# Tuning a minibinder against a C_GCAxxG_C_C family protein

The target is a C_GCAxxG_C_C family protein from Bacillota.

Target sequence: MGLSQKKEPEEEDMLRDNVKKYYLEQDYNCAETILRCIDEEYGIGLTEDDFKLVSAFGGGMGCGSSCGALCGAMAALGRLTVNTRAHATDGFKDTCADLVEAFRNKLGNTDCSELVKVYKKDDVRCLETVCLAADVFEEFYKKNVTK

Starting minibinder: QLGGLSDEELEQMMDYLARTRPYALADLERERRKRGPEGMSAEEEAEALMKDARKRVRKFARIHGLPPLSDEQVREIARRFLAQQ

This is the structural model for those sequences.
Amino acid sequence: MGLSQKKEPEEEDMLRDNVKKYYLEQDYNCAETILRCIDEEYGIGLTEDDFKLVSAFGGGMGCGSSCGALCGAMAALGRLTVNTRAHATDGFKDTCADLVEAFRNKLGNTDCSELVKVYKKDDVRCLETVCLAADVFEEFYKKNVTK
Amino acid sequence: QLGGLSDEELEQMMDYLARTRPYALADLERERRKRGPEGMSAEEEAEALMKDARKRVRKFARIHGLPPLSDEQVREIARRFLAQQ
């Protein structure tokens, strides 16, 4: 095992780096957290009222349905790529499906009720799920949207 | 010099810095609270904002697929932005 001294990457931040401050320190739910991370990273300029649009997605919409972090990421995707409306945005349905599939491939499931069985911990709740969702969004957006 | 950036790219970068400035200010306020009643000196606040601005300049370049900026370019862009505030 090498003892190489690793110089910290001074300006290399990942989207996931901001998850803890919103999710654990400021007590936002998973959907609110990921949308705030994305707004901060990409400079969308969302208002505080805009974030409330995703509050209901937490806890799999309160019933263990679709992951709130996935739904928050989907809301960000719409805001970043739709100019007027979804049906006027070429390939938008396919882009949405591709993001969901990337999420499924990385995390193993899209349902909150199943993800909590794998990732949830008593002390940090769904922190790992939100962090992985942030990783998926960041990689997906680089490859499929910004060109 | 700011070589390698078009006037349009620089304008978009300044726009991005402006749109993300509320997050920079929130981060500064969080740091002040960690310091308690002593707070932060004006020099410490300026250093924190400069560090944050440099970080966001590099983020913009990464997000938009620009070639990596030199440390001098990053510092100069950050200085210009902060001088406008």
């Amino acid at each position: 095992m090498g003892l190489s001294q690793k110089k910290e990457p001074e300006e290399e931040d990942m989207l996931r780096d901001n998850v803890k401050k919103y999710y654990l320190e400021q007590d936002y739910n998973c959907a609110e957290t990921i949308l705030r991370c994305i707004d901060e990273e990409y400079g969308i300029g969302l208002t505080e009222d805009d974030f409330k649009l995703v509050s209901a997605f937490g806890g799999g919409m309160g019933c263990g349905s679709s992951c709130g972090a996935l739904c928050g990421a989907m809301a960000a995707l719409g805001r970043l790529t739709v100019n007027t409306r979804a049906h006027a945005t070429d390939g938008f349905k396919d882009t949405c499906a591709d993001l969901v599939e990337a999420f499924r491939n990385k995390l193993g499931n899209t349902d909150c009720s199943e993800l909590v069985k794998v990732y949830k911990k008593d002390d940090v709740r769904c922190l790992e799920t939100v962090c992985l969702a942030a990783d998926v969004f960041e990689e997906f957006y680089k490859k499929n949207v910004t060109k | 010099q700011l070589g390698g950036l078009s006037d349009e790219e620089l304008e978009q970068m300044m726009d991005y810095l402006a749109r993300t400035r509320p997050y920079a200010l929130a981060d500064l306020e969080r740091e002040r609270r960690k310091r308690g009643p002593e707070g932060m000196s004006a020099e410490e606040e300026a250093e924190a904002l400069m560090k944050d601005a440099r970080k966001r300049v590099r983020k913009f370049a990464r997000i938009h697929g620009l070639p990596p900026l030199s440390d001098e370019q990053v510092r100069e862009i950050a200085r210009r932005f902060l001088a406008q505030q």

All structures and binding effects here were computed, and would take experiments to confirm.

## Round 1: Thr20Ser/Lys55Arg/Gln73Glu

On the binder's first helix, Thr20 grazed target Glu40 and Gly43. Lys55, on the second, formed a salt bridge with target Asp13, while Gln73, on the third, had no steady partner.

The mutations were predicted to be tolerated, without a gain, so the starting sequence remained the working design. Arg55 bridged target Asp13 and Glu41, but the pose shifted and binder Lys59 traded target Glu41 for Glu138, perhaps an even exchange.

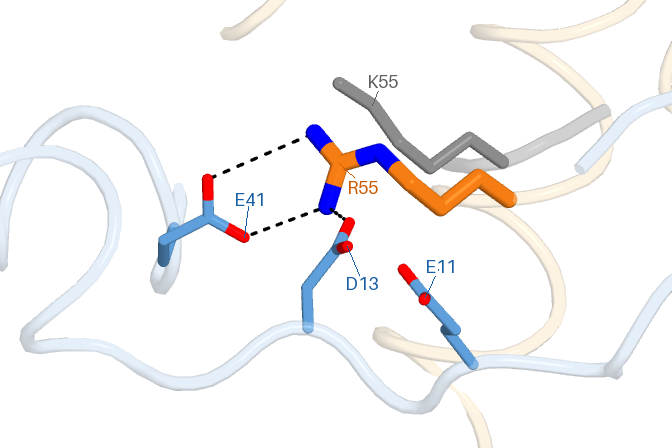
Lys55Arg near target Glu11, Asp13 and Glu41, with the old side chain gray, the new one orange and target residues blue. These views use one predicted model apiece and draw its polar contacts as dashes; a bond that most other predictions lack is treated as absent in the text.

## Round 2: Arg62Ile/Ile63Leu

On the second helix, Arg62 paired with target Glu41, close to the like-charged Lys142. Ile63 rested against target Glu41 and Tyr42.

This pair was predicted to destabilize the complex severely, and no reliable pose emerged. Isoleucine cannot replace a salt bridge, though leucine's different branching may also have mattered.

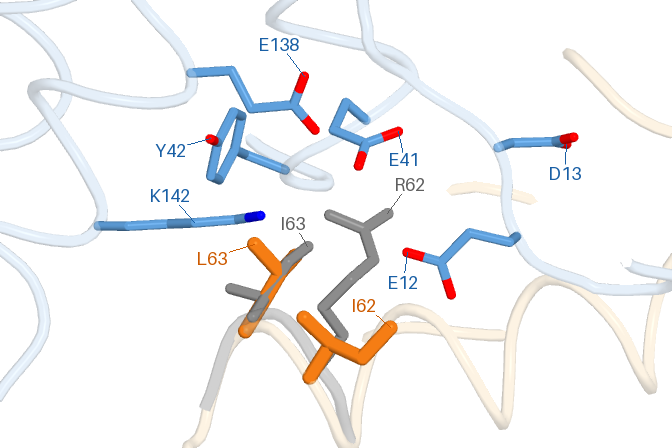
Arg62Ile/Ile63Leu overlaid on the earlier pose, near target Glu41, Tyr42 and Lys142.

## Round 3: Gln1Asn/Arg21Tyr/Arg33Glu

Neither Gln1, at the binder's tip, nor Arg21 and Arg33, on its first helix, touched the target consistently.

The modelled interface improved, and this became the working design. The new residues made no lasting contacts either, so the cause is unclear. Elsewhere, binder Arg56 gained a hydrogen bond to the backbone of target Glu40, and Ile63 slipped off target Glu41.

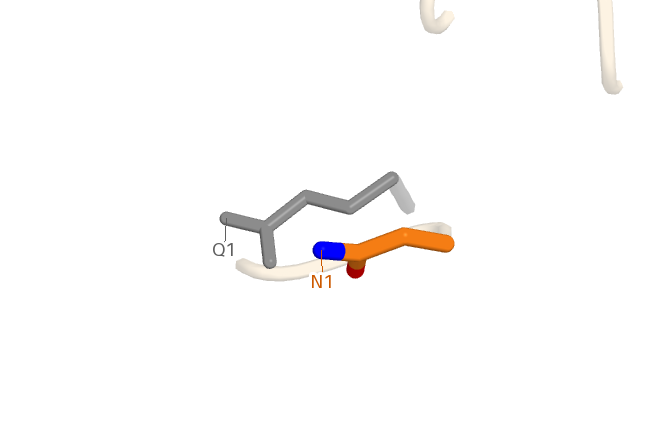
Gln1Asn with the old binder overlaid on the new pose and no target residue close enough to draw.

## Round 4: Arg30Glu/Arg35Gln/Lys55Arg

First-helix Arg30 sat near the like-charged target Lys21, Arg35 had no regular contact, and Lys55 paired with target Asp13.

The result was a predicted loss. Glu30 may simply have swapped one repulsion for another, since it lay near target Glu25. As in round 1, Arg55 reached target Glu41, the pose shifted, and binder Lys59 left Glu41 for Glu138.

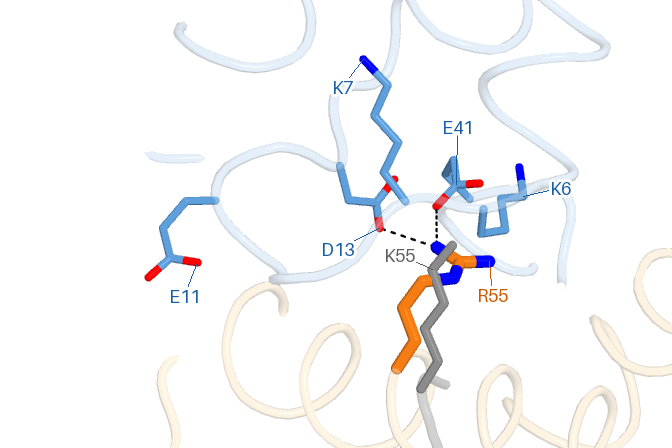
Lys55Arg beside target Glu11, Asp13 and Glu41.

## Round 5: Lys55Arg/Arg56Gln

Lys55 bridged to target Asp13. Its second-helix neighbor Arg56 held target Glu40 through both a salt bridge and a backbone hydrogen bond.

The mutations were predicted to diminish binding sharply, leaving the pose uncertain. Arg55 had appeared twice without such a collapse, which casts suspicion on the shorter, uncharged Gln56.

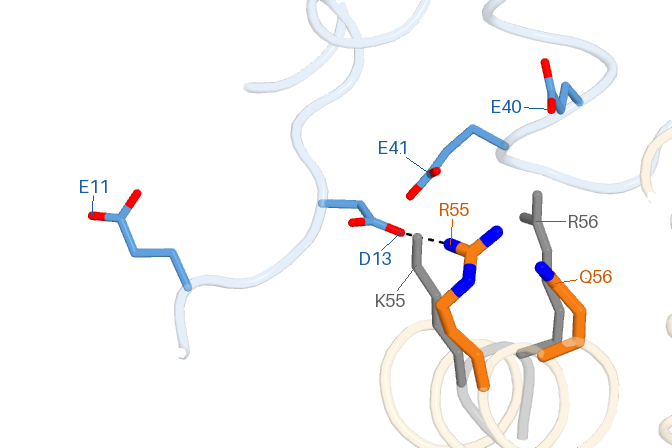
Lys55Arg/Arg56Gln with target Asp13, Glu40 and Glu41.

## Round 6: Pro22Lys/Ile63Tyr

Pro22, in the first helix, had no stable hold on the target, and Ile63 leaned on target Tyr42.

Together these were predicted to stabilize the complex, and both joined the working design. Lys22 formed a salt bridge with target Asp39 and a hydrogen bond to the Leu46 backbone. Tyr63 kept target Tyr42 while also packing against and hydrogen-bonding to Glu41. Both longer side chains plausibly helped by reaching polar partners, and removing a proline may have steadied the helix. Binder Arg56, meanwhile, lost its salt bridge to target Glu40.

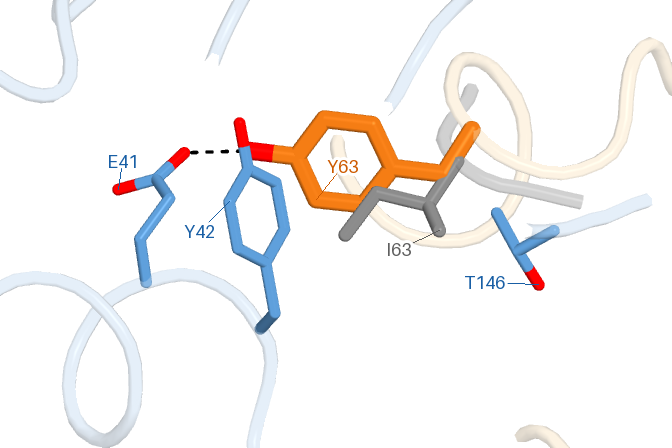
Ile63Tyr beside target Glu41, Tyr42 and Thr146.

## Round 7: Tyr23Phe/Lys59His/His64Lys

First-helix Tyr23 hydrogen-bonded to target Asp39 and lay against Asp39 and Glu40. On the second helix, Lys59 bridged target Asp13 and Glu41, and His64 brushed target Lys147.

A large predicted loss followed, with no dependable pose. Phenylalanine lacks tyrosine's hydroxyl, and histidine is shorter than lysine and mostly neutral, so either could have loosened the grip on these acids.

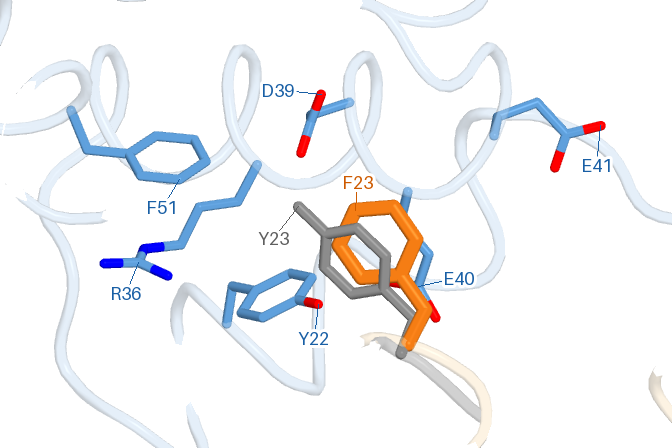
Tyr23Phe overlaid on the earlier pose, near target Arg36, Asp39 and Glu40.

## Round 8: Arg19Glu/Tyr63Ile

First-helix Arg19 lay along target Gly43 and Gly45, hydrogen-bonding to the Gly43 backbone. Tyr63 engaged target Glu41 and Tyr42.

The modelled interface deteriorated. Glu19 still touched target Gly43, but a carboxylate cannot donate a hydrogen bond, and Ile63 retained only target Tyr42. Either missing bond could account for the decline.

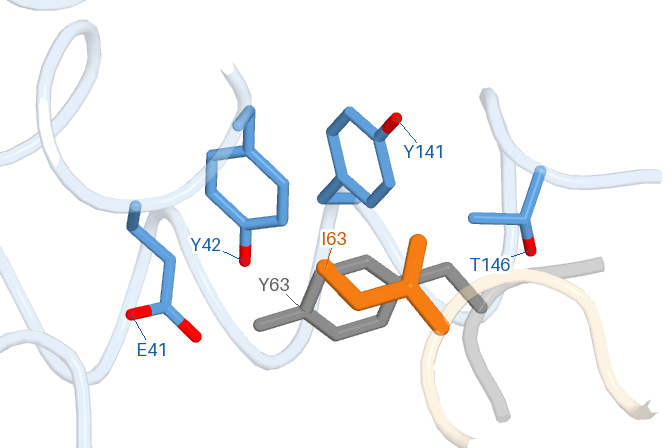
Tyr63Ile near target Glu41, Tyr42 and Thr146.

## Round 9: Arg19Tyr/Tyr23His/Lys59Thr

Arg19 bonded to the backbone of target Gly43, Tyr23 to target Asp39, and Lys59 to target Asp13 and Glu41.

This combination was predicted to be highly damaging, and the binder could not be placed with confidence. Disturbing polar anchors on both helices at once was probably too much.

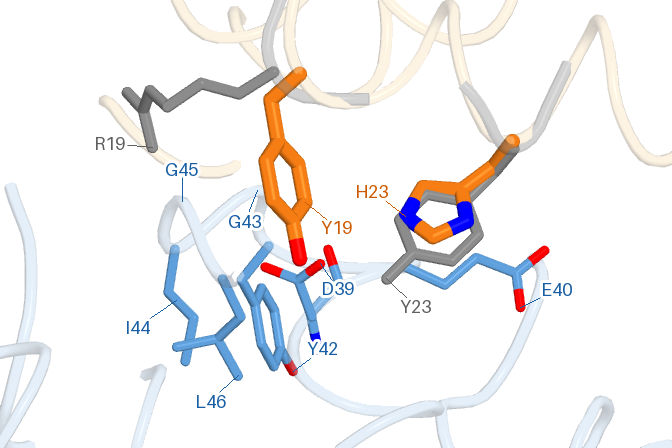
Arg19Tyr/Tyr23His overlaid on the earlier pose, near target Asp39, Glu40 and Gly43.

## Round 10: Asp27Asn/Arg56Trp

First-helix Asp27 paired with target Lys21, despite the nearby Glu40. Arg56 hydrogen-bonded to the backbone of target Glu40 and Glu41.

Predicted binding fell steeply. Neutral Asn27 only skimmed target Lys21, while Trp56 held Glu40 but not Glu41. Binder Lys55 also lost its salt bridge to target Asp13, suggesting that the disruption spread.

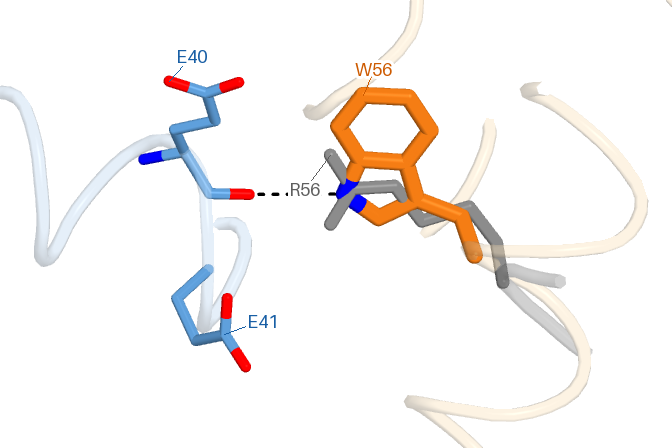
Arg56Trp against target Glu40 and Glu41.

## Round 11: Arg19Glu/Arg30Lys/Arg56Ser

Arg19 and Arg56 bonded to the target backbone at Gly43 and at Glu40 and Glu41, respectively. Arg30 by now rested on target Lys21 and bridged to Glu25.

The complex was predicted to be strongly destabilized, with no trustworthy pose. Glu19 had been part of a milder loss in round 8, so the additional damage may have come from Lys30 or from Ser56, which lacks arginine's reach.

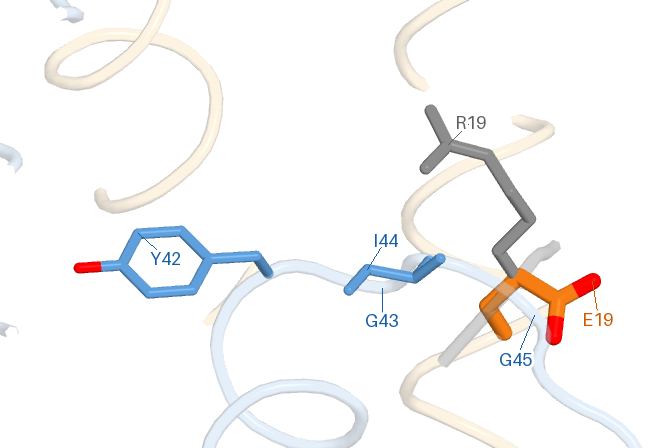
Arg19Glu near target Tyr42, Gly43 and Gly45.

## Round 12: Tyr16Asp/Tyr23Met/Arg56Ala

First-helix Tyr16 covered target Tyr42 and Gly43 and hydrogen-bonded to the Glu41 backbone. Tyr23 held target Asp39, and Arg56 the backbone of target Glu40 and Glu41.

Here the modelled interface deteriorated drastically, and no convincing pose was found. The likely cause was the combined loss of aromatic packing and hydrogen-bond donors, with Asp16 adding negative charge beside an acidic patch.

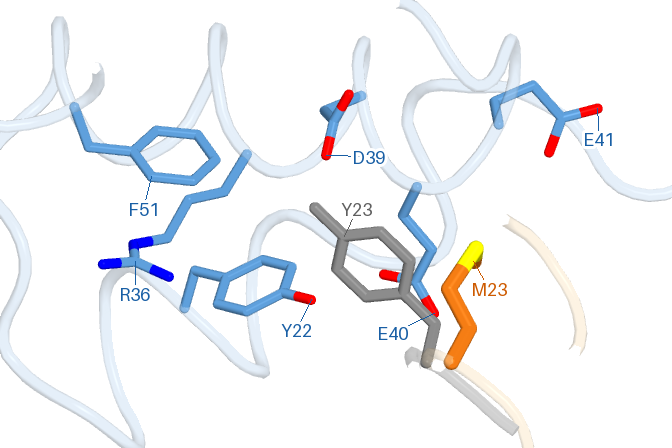
Tyr23Met overlaid on the earlier pose, near target Arg36, Asp39 and Glu40.

## Round 13: Lys22Trp/Asp27Glu/Arg56Lys

Lys22 engaged target Asp39 and Leu46, Asp27 paired with target Lys21, and Arg56 gripped the backbone of target Glu40 and Glu41.

The trio was predicted to diminish binding greatly. Glu27 preserved its salt bridge, but Trp22 merely grazed target Glu48 and Lys56 found no steady partner. Positive charge alone seemed insufficient at 56, perhaps because arginine's broad tip can span neighboring backbone carbonyls.

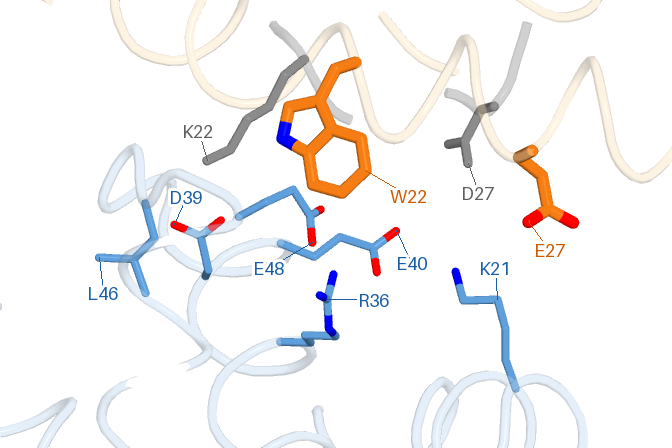
Lys22Trp/Asp27Glu with target Lys21, Asp39, Leu46 and Glu48.

## Round 14: Lys59Met/Arg62Leu

Lys59 formed salt bridges with target Asp13 and Glu41, and Arg62 now paired with target Glu12.

The predicted loss was large. Met59 and Leu62 made only glancing contact with target Glu41 and Glu10, respectively. The pose shifted, and binder Asp27 lost target Lys21. Hydrophobic side chains appear to be poor partners for this acidic surface.

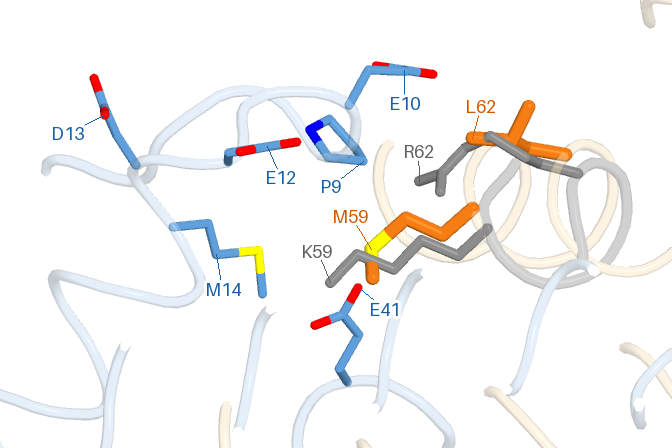
Lys59Met/Arg62Leu near target Glu10, Glu12, Asp13 and Glu41.

## Round 15: Lys22Gln/Arg30Gln

Lys22 bonded to target Asp39 and Leu46, while Arg30 touched target Lys21 and bridged to Glu25.

These mutations were predicted to be damaging. Gln22 hardly reached its target partners, and Gln30 had no persistent contact. The lost salt bridges apparently outweighed any relief of repulsion from target Lys21.

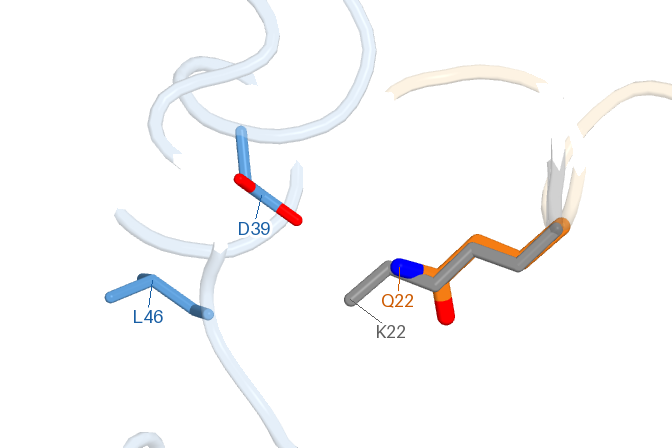
Lys22Gln beside target Asp39 and Leu46.

## Round 16: Lys22His/Lys55Asn/Arg56Lys

Lys22 paired with target Asp39, Lys55 paired with target Asp13, and Arg56 bonded to the backbone of target Glu40 and Glu41.

Binding was predicted to diminish. His22 only brushed target Asp39, Asn55 skimmed target Glu10 and Glu11, and Lys56 again lacked a partner. Any of these lost anchors may have contributed, though the drop was smaller than with Lys56 in round 13.

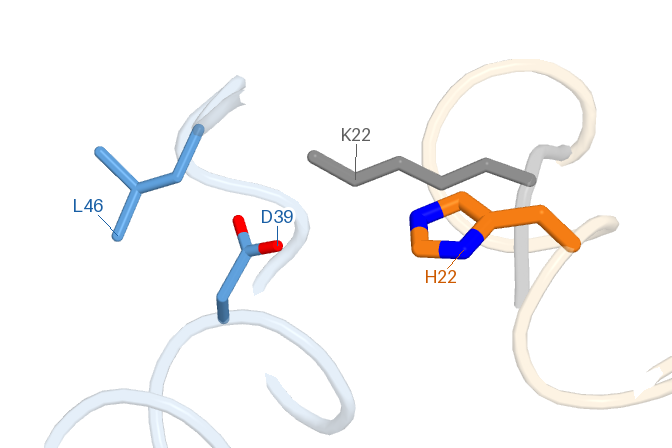
Lys22His beside target Asp39 and Leu46.

## The final design

The best design came from round 6 and carried Gln1Asn/Arg21Tyr/Pro22Lys/Arg33Glu/Ile63Tyr. It showed a large predicted gain over the start, with a confidently modelled interface.

Final sequence: NLGGLSDEELEQMMDYLARTYKYALADLEREREKRGPEGMSAEEEAEALMKDARKRVRKFARYHGLPPLSDEQVREIARRFLAQQ

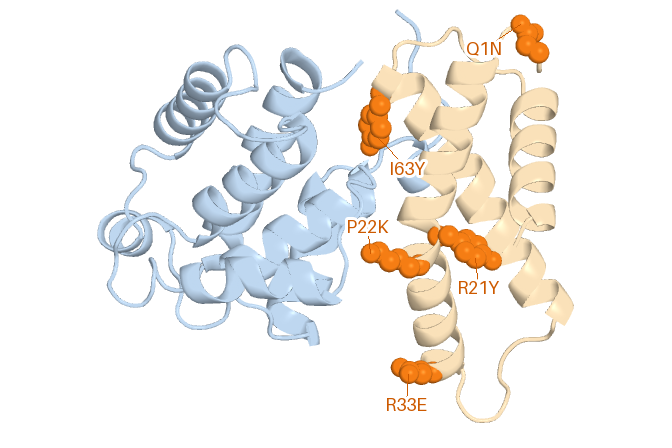
The final complex, with the target pale blue, the binder pale orange and side chains changed from the start as orange spheres.

## What this target wants

The predictions favored long, positively charged side chains and tyrosines around the target's stretch from Asp39 to Leu46. Because mutations always came in groups, individual preferences remain inferences.

On the binder's first helix, Tyr16 and Arg19 supplied packing and hydrogen bonds to the target backbone, while Lys22 and Tyr23 held target Asp39. An acid at 27 suited target Lys21, and Arg30 reached target Glu25.

On the second helix, the predictions favored Lys55, Lys59 and Arg62 facing target Glu12, Asp13 and Glu41. They also favored arginine specifically at 56, for its backbone hydrogen bonds, and tyrosine at 63, against target Glu41 and Tyr42.

The changes to avoid, on these predictions, are neutralizing or reversing those charges, putting hydrophobic residues against the target's acids, and stripping the interface tyrosines of their hydrogen bonds.